# A nanobody against a MoaF-like protein

The target is a MoaF-like domain-containing protein from Cytophagales, and the sequence here may be just one domain of it. The binding site lies mostly on beta strands and partly on loops, mixing aromatic, aliphatic and charged side chains.

Target: MKLLSIVAMLLTTATALAQTPANSSAVQNKVWHYSLSGYEVDMTYLSDTTLRWQDKTRDETDPCKTHRLSDHTLLVGWYESDKTFVSLYSDFATGEAYCHVFRPDGKIIPMKGTLVPKK

Starting nanobody: QVQLQESGGGLVQPGGSLRLSCSASGSISYMNFVGWYRQALGKQRELVANIEVDGSTNYIDSVKGRFTISRDNAKNMVYLQMNSLKPEDTAVYFCNAERVSSSHPSTLHEYWGQGTQVTVSS

Structure prediction before any mutation:
């Protein structure tokens, strides 16, 4: 009885300590406008595991993985519905962004640009 | 809509140097790749060197240490300094630029120059 209670408490504590938000409230659920090598896109980080992106012709919500690198930097990766993989680095303090687009044929397209909050 | 024009090719003895220039009709600062390809007679066109949008440079192994790629974004120029030239460097050299589509970031628009002949002959 007591041993099971100790194990449950430790597992609960470990679970709580392991859950670290990747996004901050300053970033999440706000629209961010990216300009990347002449490509324009609006990004909304809905959660650590879900994002929405919208360009001139497409509007897509995809599962993602998020790494919080610092108080103001994120690395986010996701597959688009067409199996393109995107790795996006964002510095929300400086407005710098770097992106690699991984095509299904193996081409890696490097992109660089800026982000700003949208209204 | 970007047009590329090469210059600086010619005939040179082995061990000599040439500097290729590429003039762009528009901004190259946001191009995902700018660089040089070459095609020897009877061969496929191959990358020689490029500059990525983040400033990183790439070279094929056979030219490393002999060739230096650079660009001047303010002048819309790309350069290839070719030193210690060898007969196997003989080819038509093409300036190339590639930019992501404004509609599809996985699609590249490609721009090519007409080419300039480099001949390394004893």
């Amino acid at each position: 009885m007591k041993l099971l209670s100790i194990v449950a408490m430790l597992l609960t504590t470990a679970t709580a300590l392991a859950q670290t938000p990747a996004n901050s409230s300053a970033v999440q659920n706000k629209v961010w406008h990216y300009s990347l090598s002449g490509y324009e896109v609006d990004m909304t980080y809905l959660s650590d595991t879900t994002l929405r992106w919208q360009d001139k012709t497409r509007d897509e919500t995809d599962p993602c993985k998020t790494h919080r690198l610092s108080d103001h930097t994120l690395l986010v990766g996701w597959y688009e519905s067409d199996k393109t993989f995107v790795s996006l680095y964002s510095d929300f303090a400086t407005g710098e962004a770097y992106c690699h687009v991984f095509r299904p044929d193996g081409k890696i397209i490097p992109m660089k640009g800026t982000l700003v909050p949208k209204k | 809509q970007v047009q590329l024009q090469e210059s600086g090719g010619g005939l040179v003895q082995p061990g000599g140097s040439l500097r290729l220039s590429c003039s762009a009709s528009g901004s190259i600062s946001y191009m995902n790749f700018v660089g040089w390809y070459r095609q020897a007679l009877g061969k496929q066109r191959e990358l020689v060197a490029n500059i990525e949008v983040d400033g990183s440079t790439n070279y094929i192994d056979s030219v490393k240490g002999r060739f230096t790629i650079s660009r001047d974004n303010a002048k819309n120029m790309v350069y290839l300094q070719m030193n210690s030239l060898k007969p196997e460097d003989t080819a038509v050299y093409f300036c190339n630029a590639e930019r992501v589509s404004s509609s599809h970031p996985s699609t590249l628009h490609e721009y090519w120059g007409q080419g300039t002949q480099v001949t390394v002959s004893s």

Numbering is sequential along each chain, with no antibody scheme. All structures and effects described here come from computational prediction, not from measurement.

## CDR2, CDR3 and the target's charged residues

Q: What does D54E do in the binder's CDR2?

A: Predicted affinity stays about the same. The aspartate only grazes target Y98, while the longer glutamate rests against it, but binder P105 loses touch with target M111. The starting nanobody remains the best design so far.

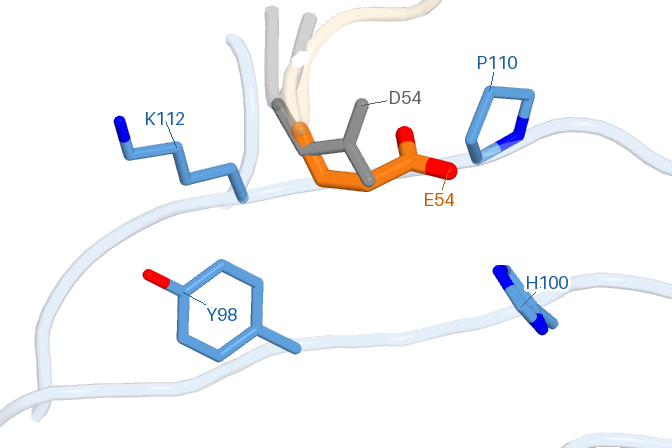
D54E near target Y98, P110 and K112, with the old side chain gray, the new one orange and target residues blue. Dashes in these pictures mark polar contacts in a single prediction; the text goes by what most predictions agree on, which may be fewer bonds.

Q: What about E98V with L108R in CDR3?

A: This mutant is predicted to bind far more weakly, and no reliable bound structure emerges. Binder E98 normally forms a salt bridge with target K107, and binder L108 lies against K107 and I109. Removing the acid while placing a positive charge by that lysine plausibly makes the patch repulsive. Neither change is kept.

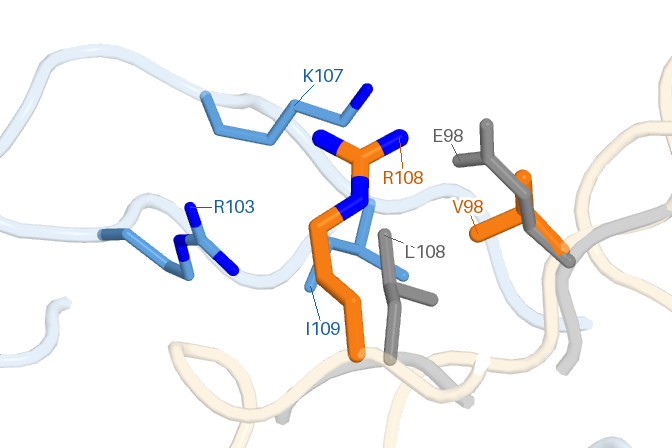
E98V and L108R, laid onto the earlier design's pose, near target R103, K107 and I109.

Q: How does E52D fare together with H104R?

A: The modelled interaction gets stronger, and this becomes the best design so far. The shorter acid at binder position 52 still rests on target P110. H104 hardly reaches the target, whereas R104 forms a salt bridge with target D82 and lies along target R58 despite their like charges. The bridge may contribute, but the changes are not tested separately.

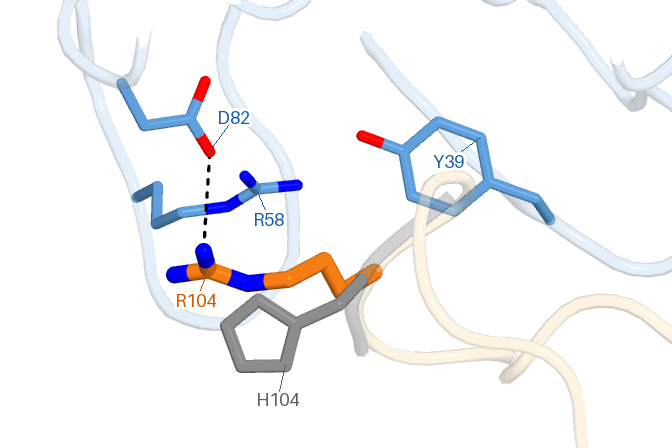
H104R among target Y39, R58 and D82.

## The CDR3 tip and the surface around P110

Q: What happens with D52S and P105F?

A: Predicted affinity falls sharply, so both are dropped. Binder P105 touches target Y39 and M111, and phenylalanine extends that reach to E80, T84, V86 and V101. Serine at 52, meanwhile, nearly lets go of target P110. That loss could be costly, as could crowding the acidic E80 with a nonpolar ring.

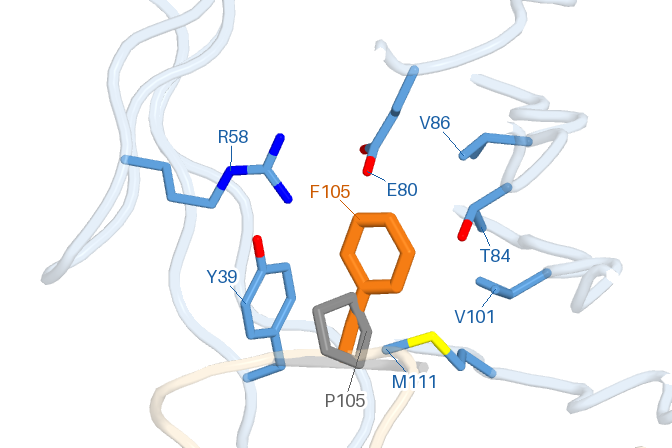
P105F among target Y39, E80, T84, V86, V101 and M111.

Q: Does S103A make a difference?

A: The computed effect is neutral, and the change is not adopted. Both serine and alanine only skim target Y39, D55, T57 and R58, which suggests the binder's hydroxyl does little here.

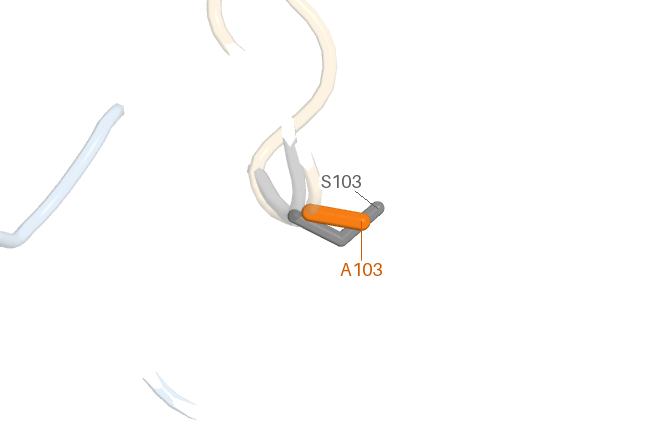
S103A, with no target residue close enough to be drawn.

Q: What comes of pairing D52S with V100L?

A: The pair is computed to be strongly unfavorable and is discarded. Binder D52 sits against target P110, and binder V100 has been lying by target S37 and M111. Leucine may be too long for that space, but D52S also appeared in an earlier large loss. With no trustworthy pose for this mutant, the cause stays open.

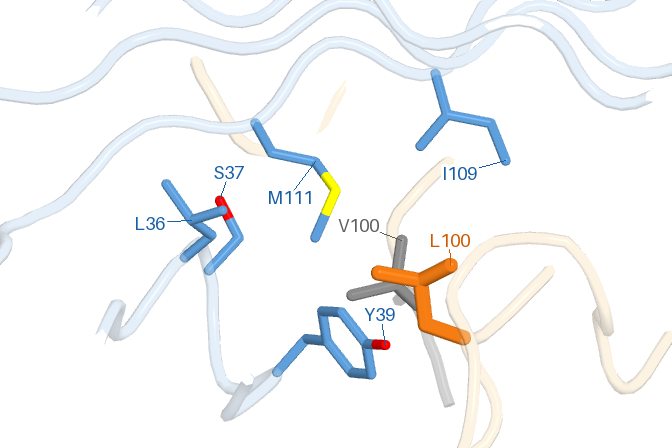
V100L near target L36, S37, Y39, I109 and M111.

## CDR1 and its neighboring loops

Q: How do N32I and V53M affect the interface?

A: Together they are expected to hurt, and neither is kept. Binder N32 donates a hydrogen bond to the backbone of target P110; isoleucine touches I109 and P110 but cannot make that bond. Methionine at 53 spreads from P110 onto target M111 and K112, while binder D52 loses contact with P110. The extra nonpolar surface may not repay those losses.

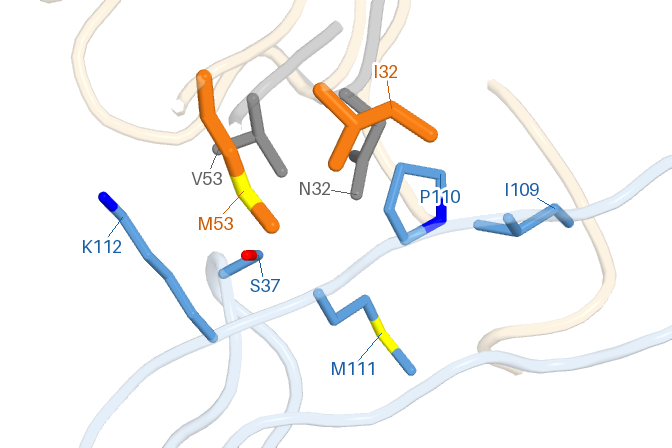
N32I and V53M beside target I109, P110, M111 and K112.

Q: What is the effect of Y30S with S103T?

A: The mutant is predicted to bind more weakly and is set aside. Neither tyrosine nor serine at binder position 30 holds a steady contact, and threonine at 103 stays as peripheral as serine. Binder V100 slips off target S37, but the contacts offer no clear explanation.

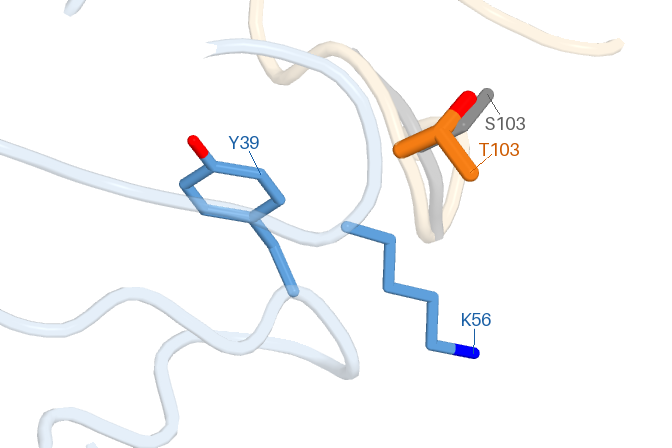
S103T near target Y39 and K56.

Q: And N32T combined with S106N?

A: Predicted affinity hardly moves, so the best design so far stands. Threonine at 32 leaves target I109 but preserves the hydrogen bond to the P110 backbone. Asparagine at 106 keeps serine's backbone hydrogen bond with target R103 and adds a bond to target T84. Both positions appear to tolerate these small polar replacements.

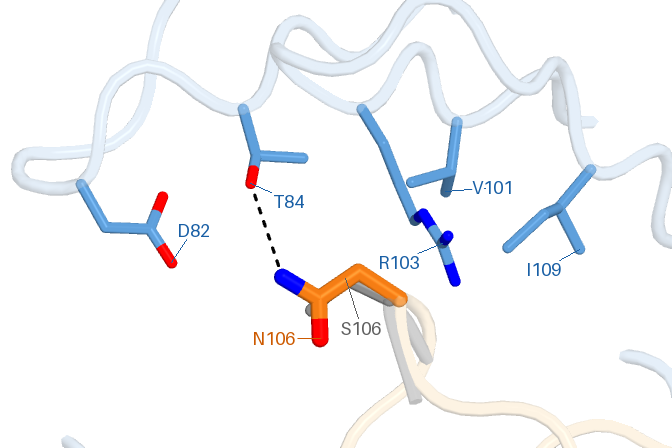
S106N near target D82, T84, V101, R103 and I109.

## The hollow by Y39 and the surrounding strands

Q: What does P105R do?

A: It is computed to be favorable and is carried into the best design so far. Proline touches target Y39 and M111. Arginine also reaches target W53, V86 and V101, hydrogen-bonds to Y39 and forms a salt bridge with E80. A long hydrocarbon stem with a positive tip seems well suited to a largely nonpolar hollow containing an acid.

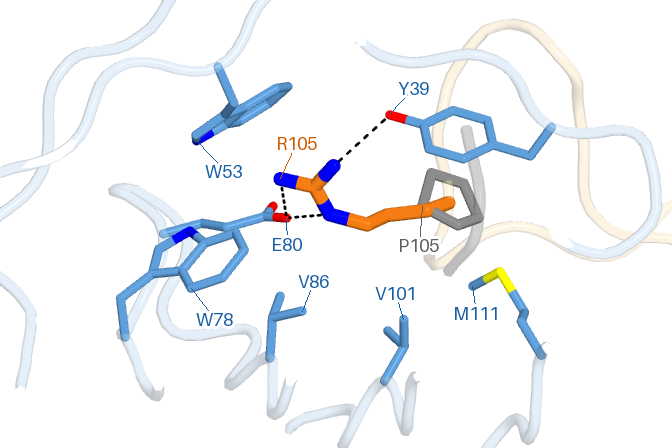
P105R among target Y39, W53, E80, V86, V101 and M111.

Q: How does the binder respond to D52Y and S101N?

A: The modelled interaction gets much weaker, and both changes are dropped. Tyrosine touches target P110 as aspartate does, and asparagine, like serine, only brushes target Y39. These contacts do not explain the drop, though every mutant lacking an acid at binder position 52 has fared badly.

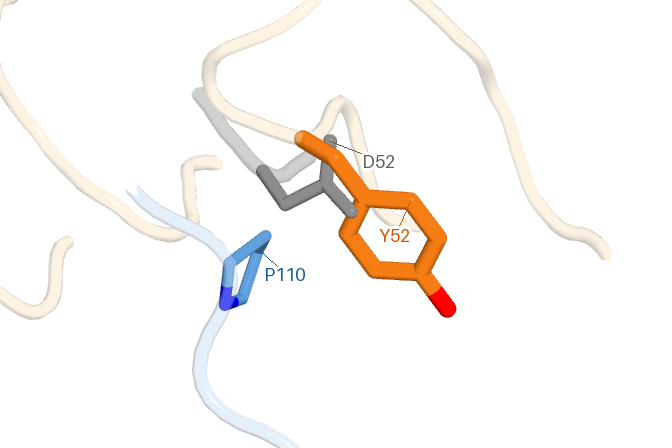
D52Y beside target P110.

Q: What follows from F33E with S102Q?

A: Predicted affinity falls, and the pair is not kept. Binder F33 lies against target K107 and P110; glutamate gains a salt bridge with K107 but gives up that packing. Glutamine at 102 remains at the fringe, by target G38, Y39 and K56. The aromatic ring may be worth more than an extra charge pair.

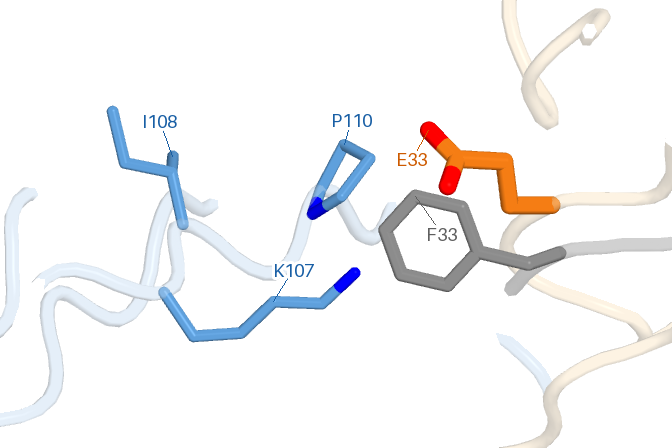
F33E near target K107, I108 and P110.

Q: What does V53W do in CDR2?

A: It is expected to hurt greatly and is discarded. Where valine touches target P110, tryptophan also covers M111 and K112 and hydrogen-bonds to the P110 backbone. However, binder D52 comes away from P110, as it did in the V53M mutant. A large side chain here probably displaces its neighbor.

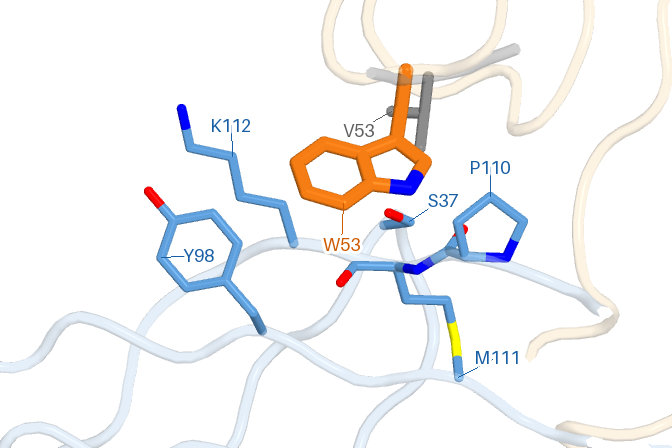
V53W near target Y98, P110, M111 and K112.

Q: How about V53I with S106D?

A: This mutant is predicted to bind more tightly and becomes the best design so far. Isoleucine keeps valine's contact with target P110 and adds packing and a backbone hydrogen bond with K112. Aspartate retains serine's contacts with target R103, whose positive charge may offset the nearby acidic target D82. Binder S102 also gains a backbone-to-backbone hydrogen bond with target E40. Neither change can be credited alone.

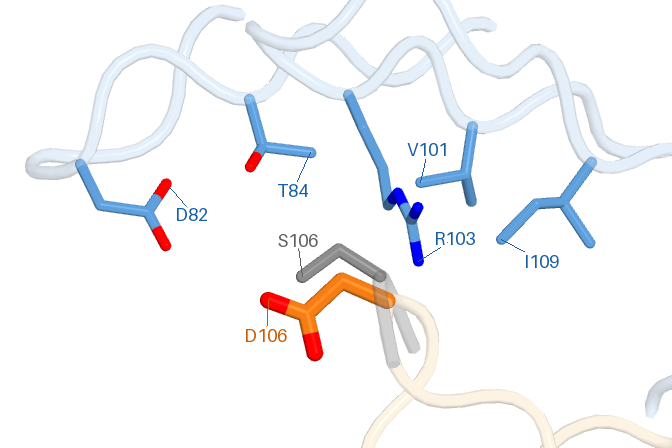
S106D near target D82, T84, V101 and R103.

Q: What happens with R105P in this background?

A: The modelled interaction gets weaker, so arginine stays. Proline still touches target Y39, V101 and M111, but loses the E80 salt bridge, the Y39 hydrogen bond and the contacts with target W53 and V86. Binder S102 also loses its bond to target E40. Arginine's contacts evidently outweigh its closeness to the positive target R58.

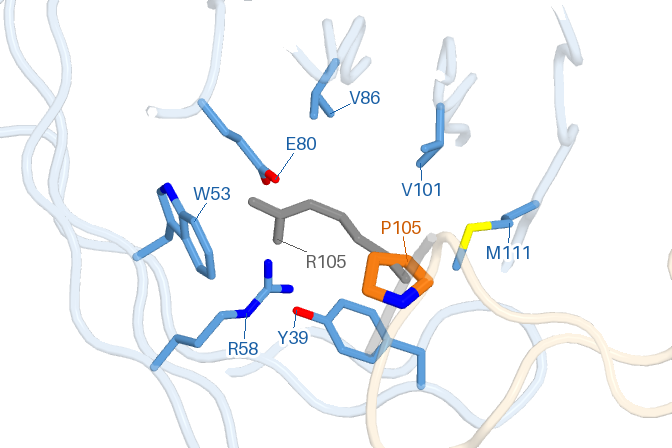
R105P among target Y39, W53, R58, E80, V86 and V101.

Q: What about Y30N together with R105P?

A: Predicted affinity falls steeply, and neither is kept. Proline again gives up arginine's reach into the hollow, and binder D54 loses a salt bridge with target K112. Binder Y30 only grazes target S37, and asparagine has no lasting contact. Since the loss exceeds that of R105P alone, the tyrosine seems to matter, perhaps by shaping CDR1.

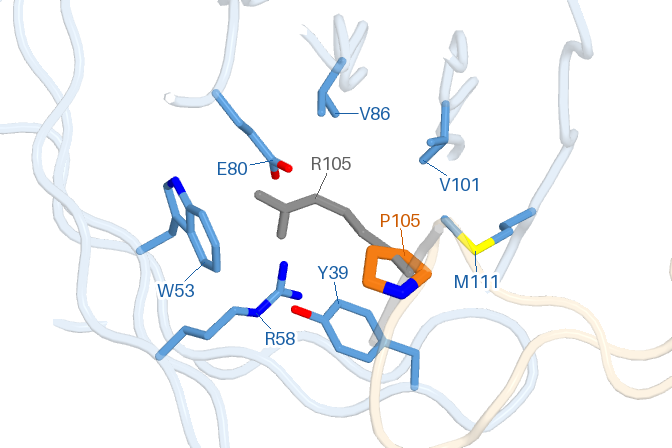
R105P near target Y39, W53, E80, V101 and M111.

## The whole interface

The best design overall carries E52D, V53I, H104R, P105R and S106D. It is predicted to bind far more tightly than the starting nanobody, with a confidently modelled interface.

Final nanobody: QVQLQESGGGLVQPGGSLRLSCSASGSISYMNFVGWYRQALGKQRELVANIDIDGSTNYIDSVKGRFTISRDNAKNMVYLQMNSLKPEDTAVYFCNAERVSSSRRDTLHEYWGQGTQVTVSS

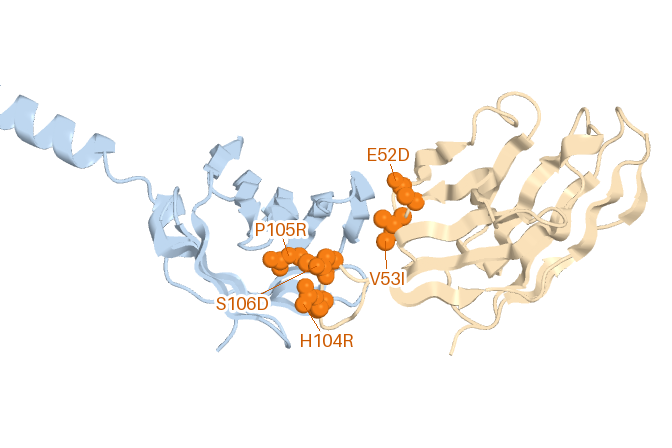
The final complex, with the target pale blue, the binder pale orange and side chains that differ from the start as orange spheres.

Q: What does this target want from a binder?

A: Most clearly, the predictions favor arginine at binder position 105, filling the hollow by target Y39 and pairing with E80. Around it they favor arginine at 104 and a small polar or acidic residue at 106 against target R103, though those changes were made only in pairs.

Along the target's stretch from K107 to K112, the favored binder has a hydrogen-bond donor at 32, an aromatic ring at 33, a short acid at 52 and a compact branched side chain at 53. Acids at binder positions 54 and 98 meet target K112 and K107, while V100 and L108 supply nonpolar packing.

The predictions argue against tryptophan at 53 and against replacing binder Y30 with a small polar residue. With less certainty, they disfavor losing the acid at 52, enlarging V100 or making the binder more positive beside target K107. A side chain that touches more of this target does not necessarily raise predicted affinity; its size and charge must also fit.